# A nanobody against a Micrococcales cupin protein

The target is an (S)-ureidoglycine aminohydrolase cupin domain-containing protein from Micrococcales, possibly just one domain of it. The site is an acidic surface with hydrophobic patches, spanning a short helix, several strands and their loops.

Target sequence: MSAGGESAADEAAAVTGAGGVTGMQPGSVVHARGASLSHEPVEGWQKVSGEPTTAAHELGAFAGTEFGLWEMSAGSMLDVEADEVFLVIGGTATVEFLEPELPSIDLEPGSIVRLGEGMRTRWTVTGAPLRKLYVVEGGE

Starting nanobody: QVQLQESGGGLVQAGGSLRLSCAASGSIGGIKWMTWYRQAPGKQREWVATMLTLGRTYYASSVEGRFTLSRDNAKNTVYLQMNSLKPEDTAVYYCNLRKKYTEYWGQGTQVTVSS

Predicted structure:
């Protein structure tokens, strides 16, 4: 008797996400604040100060979009943005817009932000970690 | 999804040049940047150069001044011009494309620089 058959299938679908069974199904729930995320260092060219790391975990897709969790540890990094909307779940940060140049924004839990494809930014996380739910245009 | 096809590798004598290509196909909207990495046998993968979607470039100190990125947006292709090649540049070169919150890898192309 396989103890993990049903669980393994659900986990495999969520982890792989590609082409077969998609991530979150209707009726499911993820508690975003408590989800564990695997961090990696930012690229060398991205690092401005400290030793920031980031993590991303796709949760699913619907209505032509993909959504998931993203997180950044303390530090400052350069980034290039996708066309997206995000909601901050935890942490605090400042985002500076370098190109096009726009007023910087301060992020806190509950902040909803609209980003455009190709914007160059600098993220500085002061209340680590900064965690956000992102929504972007989906793939095929 | 996204497929990456590297080409242009080969055998060259020290001091010579090669031009690598990385052509992207599939769902190519939303690209944030394209990166070349390289990996010599028994060594960890090493970052070489990155081109951001608006054209800004960054290079590892070991290749700066010798390698140059360029692109052809109509073909969704990034090029790595490698000049003044040294035996130390011998590696499999991998193209990487970062899109939104995902990334894609090519299969790699071998560059061998003989003395």
């Amino acid at each position: 008797m396989s103890a993990g058959g049903e669980s393994a299938a659900d986990e495999a679908a969520a982890v792989t996400g590609a082409g077969g069974v998609t991530g979150m199904q209707p009726g499911s729930v993820v508690h975003a604040r408590g989800a564990s995320l695997s961090h990696e260092p930012v690229e060398g060219w991205q690092k401005v100060s400290g030793e920031p790391t980031t993590a991303a975990h796709e949760l699913g897709a619907f209505a032509g979009t993909e959504f998931g969790l993203w997180e950044m540890s303390a530090g400052s990094m350069l980034d290039v943005e996708a066309d997206e909307v995000f909601l901050v779940i935890g942490g605090t940060a400042t985002v500076e817009f370098l190109e096009p140049e726009l007023p910087s924004i301060d992020l806190e839990p509950g902040s909803i932000v609209r980003l455009g494809e190709g914007m160059r930014t600098r993220w500085t996380v002061t209340g680590a970690p900064l965690r956000k739910l992102y929504v972007v245009e989906g793939g095929e | 999804q996204v497929q990456l096809q590297e080409s242009g590798g080969g055998l060259v004598q020290a001091g010579g040049s090669l031009r690598l290509s990385c052509a992207a196909s599939g769902s190519i909207g939303g690209i944030k940047w394209m990166t070349w990495y390289r990996q010599a046998p028994g060594k960890q993968r090493e970052w070489v150069a990155t081109m951001l979607t608006l054209g800004r470039t960054y290079y590892a100190s070991s290749v700066e001044g010798r390698f140059t990125l360029s692109r052809d947006n109509a073909k969704n292709t990034v090029y790595l011009q490698m000049n003044s090649l040294k035996p130390e540049d011998t590696a499999v070169y991998y193209c990487n494309l970062r899109k939104k919150y995902t990334e894609y890898w090519g299969q790699g192309t071998q560059v061998t620089v003989s003395s």

Numbering is sequential along each chain and follows no antibody scheme. All structures are computed, and every change in binding reflects how a structure prediction model rates the interface, not a measurement. Each step mutates the incumbent, the best design so far.

## The CDR loops across the site

Step 1 is L52P+Y101P. In CDR2, the binder's Leu52 rests against the target's Trp45 and Val80. In CDR3, Tyr101 sits among the target's Ala56, Trp70, Tyr134 and Val136 and hydrogen-bonds to Glu84 and Lys132. Computed binding drops sharply, and the model cannot place the nanobody reliably. The prolines remove both side chains and restrict the backbone, and either could be responsible.

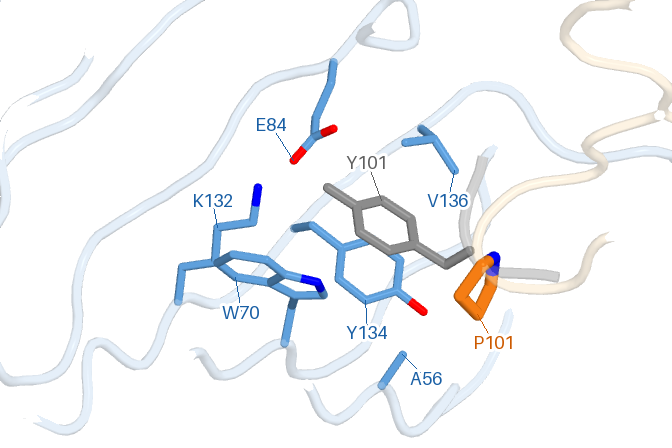
Y101P near target Trp70, Glu84 and Lys132, with the old side chain gray, the new one orange and target residues blue. Only one of the repeated predictions is pictured each time, with dashes for its possible hydrogen bonds; the text goes by what most predictions agree on, which may be fewer bonds.

Step 2 tries Y58E+K100D. The binder's Tyr58 lies against target Trp45, while Lys100 contacts Ala82 and hydrogen-bonds to the backbone of Glu137. The modelled interaction gets weaker. The pose shifts, and although Glu58 and Asp100 still reach Trp45 and Ala82, the backbone bond disappears. Added negative charge probably suits this acidic surface poorly.

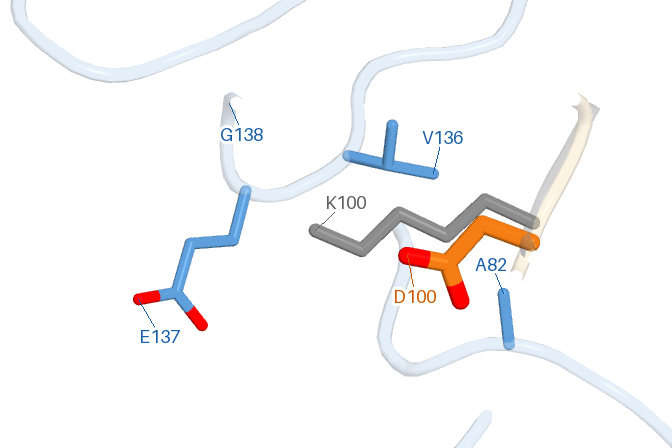
K100D beside target Ala82, Val136 and Glu137.

Step 3, K32R+K100N, changes that same Lys100 along with CDR1's Lys32, which forms a salt bridge to target Asp79 and hydrogen-bonds to the Val80 backbone. Computed binding goes up, making this the incumbent. Arg32 keeps both links and reaches Ala82, while Asn100 keeps the Glu137 backbone bond and adds Val136. Unlike aspartate, asparagine has a side-chain hydrogen-bond donor and no charge, which may help, though the credit is shared.

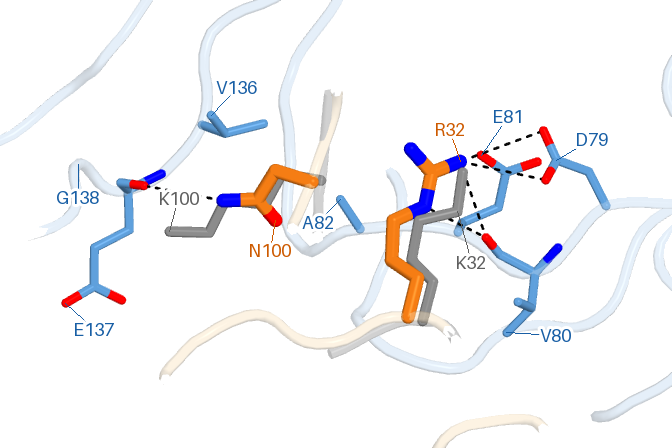
K32R and K100N with target Asp79, Val80, Ala82, Val136 and Glu137.

In step 4, W33R+L54N, the binder gives up Trp33, which leans on target Trp45, and Leu54, which meets Gly118. The variant outperforms the incumbent in silico and replaces it. Arg33 still contacts Trp45 and forms salt bridges with Glu43 and Asp79; the binder's Thr35 and Trp47 also engage Glu43. Asn54 only grazes the target, so pairing a cation with those carboxylates is the likelier explanation.

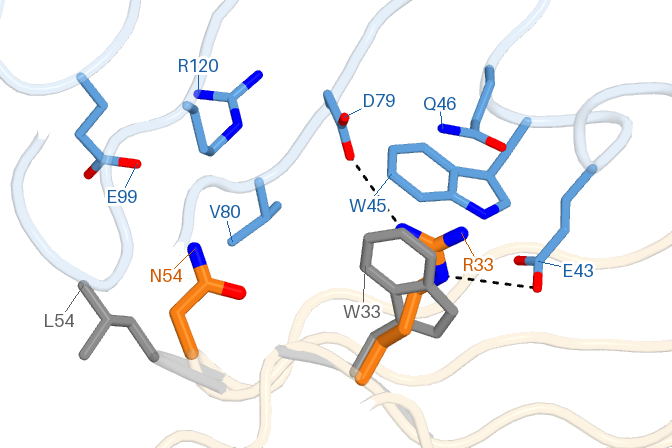
W33R and L54N with target Glu43, Trp45, Asp79, Glu99 and Arg120.

Step 5 is Y101R+T102R, replacing the tyrosine beside target Trp70 and a threonine that brushes Glu58 and Glu66. The modelled interaction is far weaker, with no dependable placement. Positive charge evidently does not help everywhere: arginine may fit poorly in Tyr101's partly hydrophobic pocket, next to target Lys132.

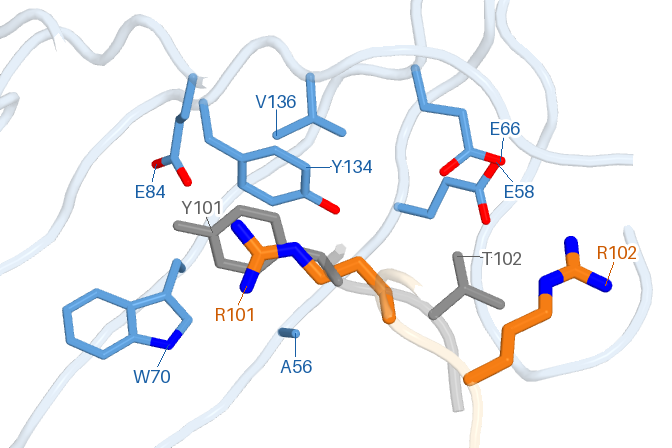
Y101R and T102R near target Glu58, Glu66, Trp70 and Glu84.

Step 6 brings G30H+R98L. The binder's Gly30 only skims target Glu117, and Arg98, which originally paired with Glu40, now has no consistent partner. Computed binding rises, and both mutations are carried forward. His30 hydrogen-bonds to Glu117 and lies against Glu137, and the framework's Arg45 and Trp105 meet target Met1. Arg33 loses Trp45 and Asp79 but holds Glu43. Leu98 makes no lasting contact, so the histidine is the more obvious contributor, though it is not tested alone.

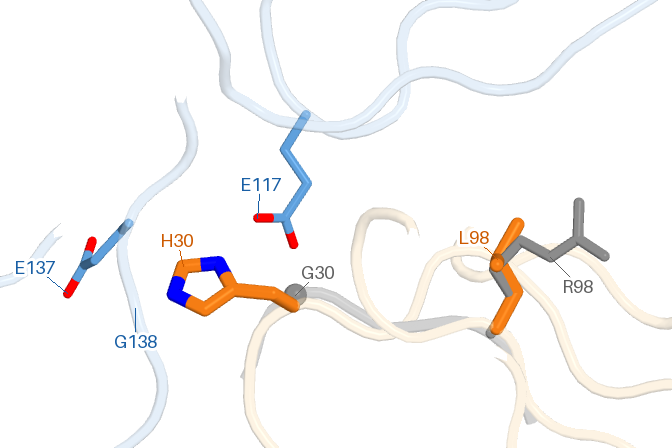
G30H and R98L with target Glu117, Glu137 and Gly138.

## The rim of the interface

Step 7 is R56E+K99T. The binder's Arg56 pairs with target Glu99 but sits close to the like-charged Arg120; Lys99 just brushes Gly139. Computed binding holds level, and the incumbent stays. Glu56 now pairs with Arg120, apparently trading one salt bridge for another, and Thr99 has no regular partner. Elsewhere, Arg33 regains Asp79 while His30 loses its bond to Glu117.

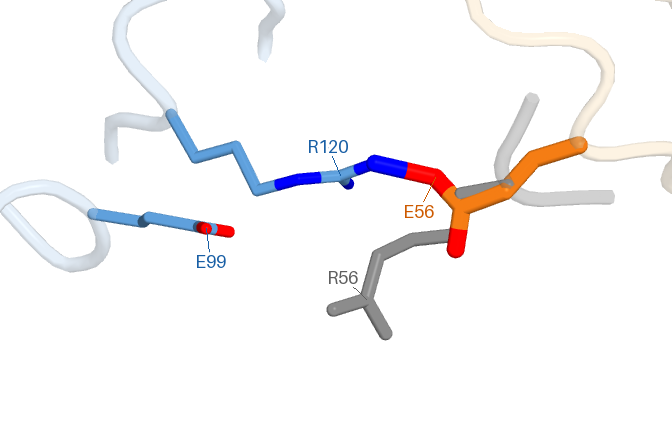
R56E beside target Glu99 and Arg120.

Step 8, S27Y+N54V, alters binder residues that only graze the target, Ser27 at Glu140 and Asn54 at Glu99. The modelled interaction is essentially unchanged. Tyr27 settles against Gly139 and Glu140, while Val54 makes no sustained contact. The target's chain end is probably too mobile to repay extra packing.

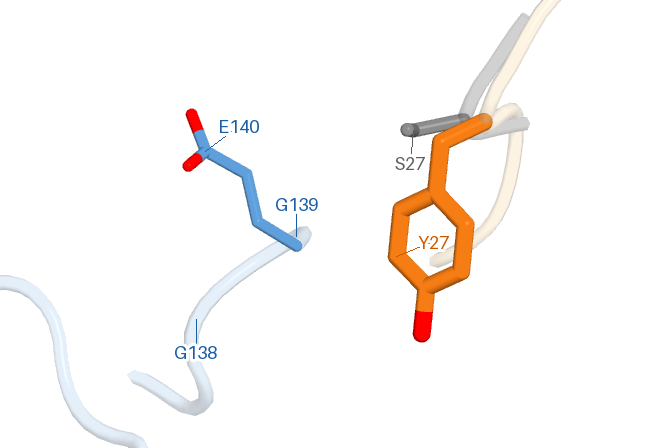
S27Y near target Gly138, Gly139 and Glu140.

## Around the target's Glu43 and Trp45, and the CDR3 pocket

Step 9 tries R33L+T53I. The binder's Arg33 is salt-bridged to target Glu43, and Thr53 lightly touches Val80 and Gly118. This variant underperforms in silico. Ile53 stays marginal, and Leu33 contacts Trp45 and Val80, but the salt bridge goes, along with Thr35's hold on Glu43. Hydrophobic contact seems a poor substitute for the charge pair.

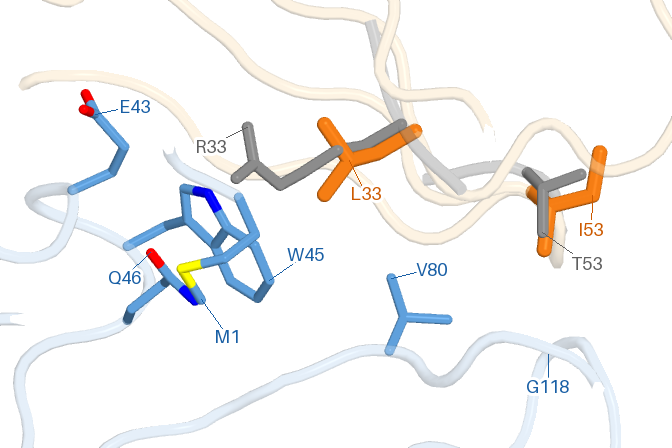
R33L and T53I with target Glu43, Trp45, Val80 and Gly118.

Step 10, R33A+T102A, shortens the same arginine and the threonine skimming target Glu58. Computed binding goes down. Neither alanine keeps a contact, and Thr35 again lets go of Glu43. Since Thr102 is peripheral, the missing arginine is the likelier cause.

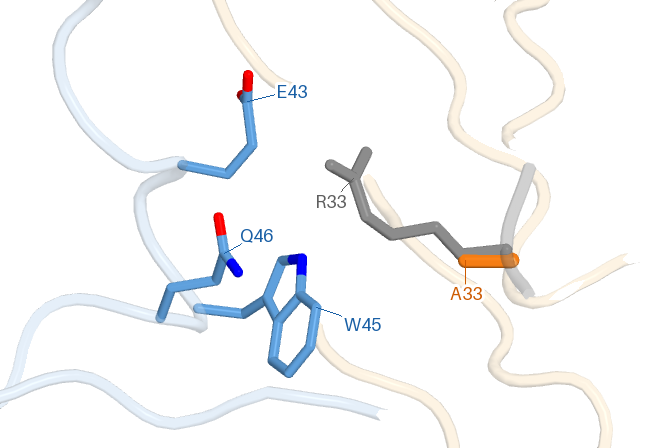
R33A near target Glu43, Trp45 and Gln46.

Step 11 is Y58M+Y101H, changing the binder's tyrosine on target Trp45 and the one in the Trp70 pocket. It performs about as well as the incumbent in silico, without displacing it. Met58 still covers Trp45. His101 loses Ala56, Lys132 and Val136 but keeps Trp70, Tyr134 and the hydrogen bond to Glu84, suggesting that a polar aromatic ring supplies the essentials.

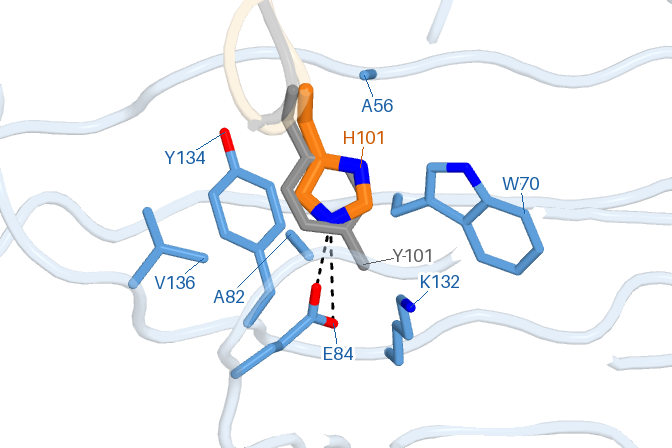
Y101H among target Trp70, Glu84, Lys132 and Tyr134.

Step 12, R33Y+E103N, replaces the arginine paired with target Glu43 and a CDR3 glutamate that has no stable partner. The modelled interaction weakens. Asn103 is likewise unengaged, and Tyr33 lies against Trp45 and Val80, with both the salt bridge and Thr35's bond to Glu43 gone. An aromatic ring apparently compensates no better than leucine.

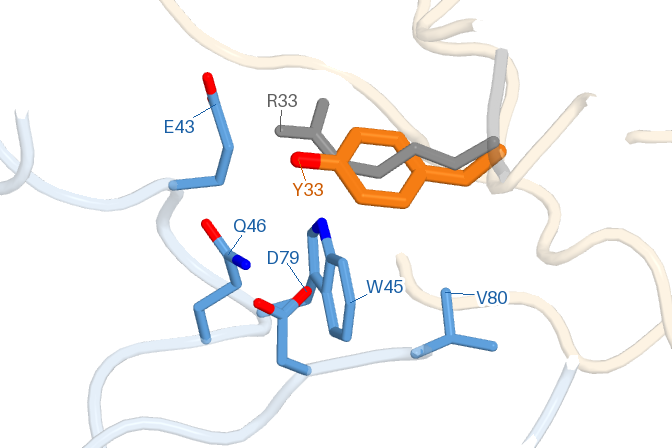
R33Y near target Glu43, Trp45 and Val80.

In step 13, G29S+Y58N, the binder's Gly29 has no regular contact, and Tyr58 covers target Trp45. Computed binding hardly moves. Ser29 stays free and Asn58 still meets Trp45, so position 58 does not seem to need a ring.

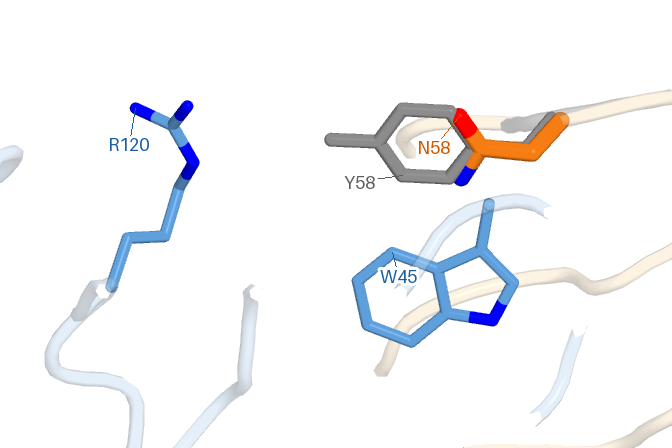
Y58N beside target Trp45 and Arg120.

Step 14, Y58R+Y101Q, returns to the binder tyrosines at Trp45 and in the Trp70 pocket. The variant underperforms badly in silico, yielding no trustworthy complex. Glutamine can hydrogen-bond but lacks the ring that histidine preserves, a plausible reason, although Arg58 could also be at fault.

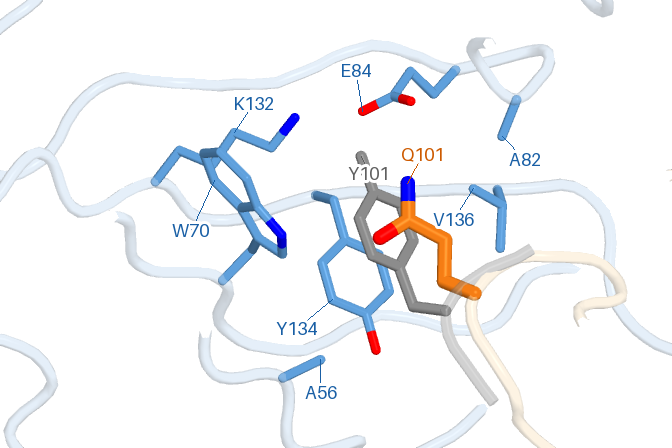
Y101Q laid onto the incumbent's pose, near target Trp70, Glu84 and Tyr134.

## The edges and centre of the footprint

Step 15 is S27Y+T102F, at binder positions that brush target Glu140 and Glu58. The modelled interaction stays much the same. Tyr27 again rests on Glu140, while Phe102 remains only loosely near Glu58. Both positions seem too exposed for bulk to matter.

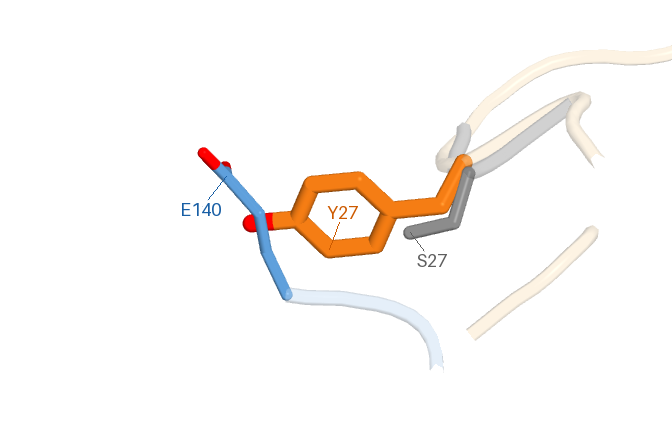
S27Y beside target Glu140.

Step 16, S27G+R33Y, changes the serine near target Glu140 and the arginine bridging to Glu43. Computed binding falls. Gly27 is as marginal as serine, and the framework loses target Met1. This time Tyr33 touches Glu43 as well as Trp45 and Val80, and Thr35 keeps its bond. That points to the salt bridge itself as what the replacements for Arg33 lack.

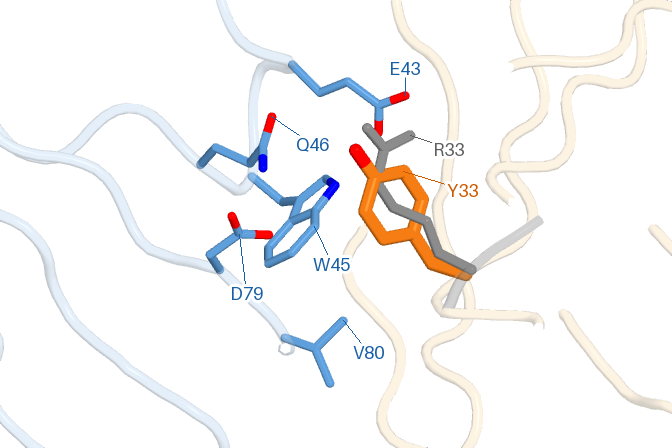
R33Y with target Glu43, Trp45, Asp79 and Val80.

Step 17 tries L52F+Y101M, exchanging the binder's leucine on target Trp45 and Val80 and its pocket tyrosine. The modelled interaction gets much weaker, and the model settles on no reliable arrangement. Methionine offers neither a ring nor a good donor for Glu84, and phenylalanine may also crowd Trp45.

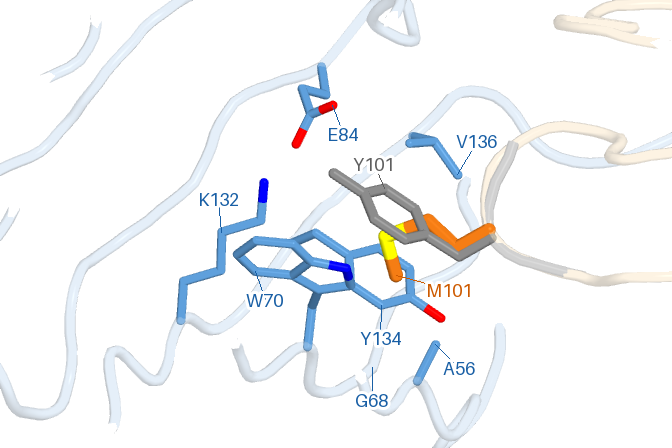
Y101M laid onto the incumbent's pose, near target Trp70, Glu84 and Lys132.

## What this target wants from a binder

The best design is the incumbent from step 6, carrying G30H+K32R+W33R+L54N+R98L+K100N. Its computed binding is far above the starting design's, and its interface is predicted with confidence.

Final nanobody: QVQLQESGGGLVQAGGSLRLSCAASGSIGHIRRMTWYRQAPGKQREWVATMLTNGRTYYASSVEGRFTLSRDNAKNTVYLQMNSLKPEDTAVYYCNLLKNYTEYWGQGTQVTVSS

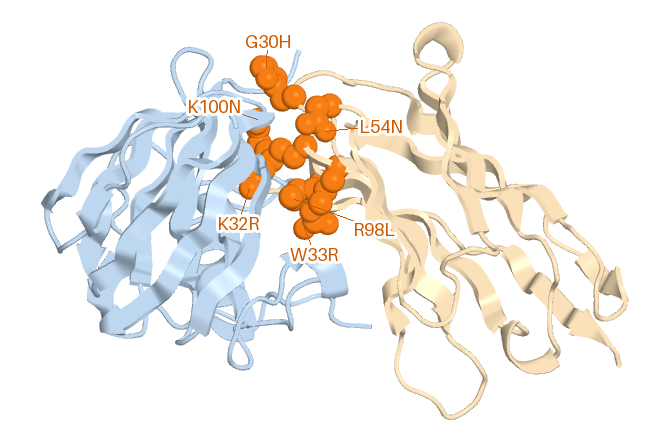
The whole final complex, with the target pale blue, the binder pale orange and side chains that differ from the start as orange spheres.

The predictions favor a polar aromatic at binder position 101, tyrosine or histidine, lying against target Trp70 and Tyr134 and hydrogen-bonding to Glu84. They also favor cations aimed at particular carboxylates: Arg33 at Glu43, supported by hydrogen bonds from the binder's Thr35, Tyr37 and Thr50, and Arg32 at Asp79. The binder's Trp47, Leu52 and a fairly tolerant position 58 enclose target Trp45. The neutral Asn100 and His30 add hydrogen bonds to the Glu137 backbone and to Glu117, though the latter can be lost with little predicted cost.

The predictions argue against non-aromatic residues at 101, uncharged residues at 33, and acids at 58 and 100 together. Proline and phenylalanine at 52 are suspect, but appear only alongside the loss of Tyr101. Because every step pairs mutations, these assignments remain inferences. Extra bulk at peripheral positions such as 27 and 102 brings no computed gain.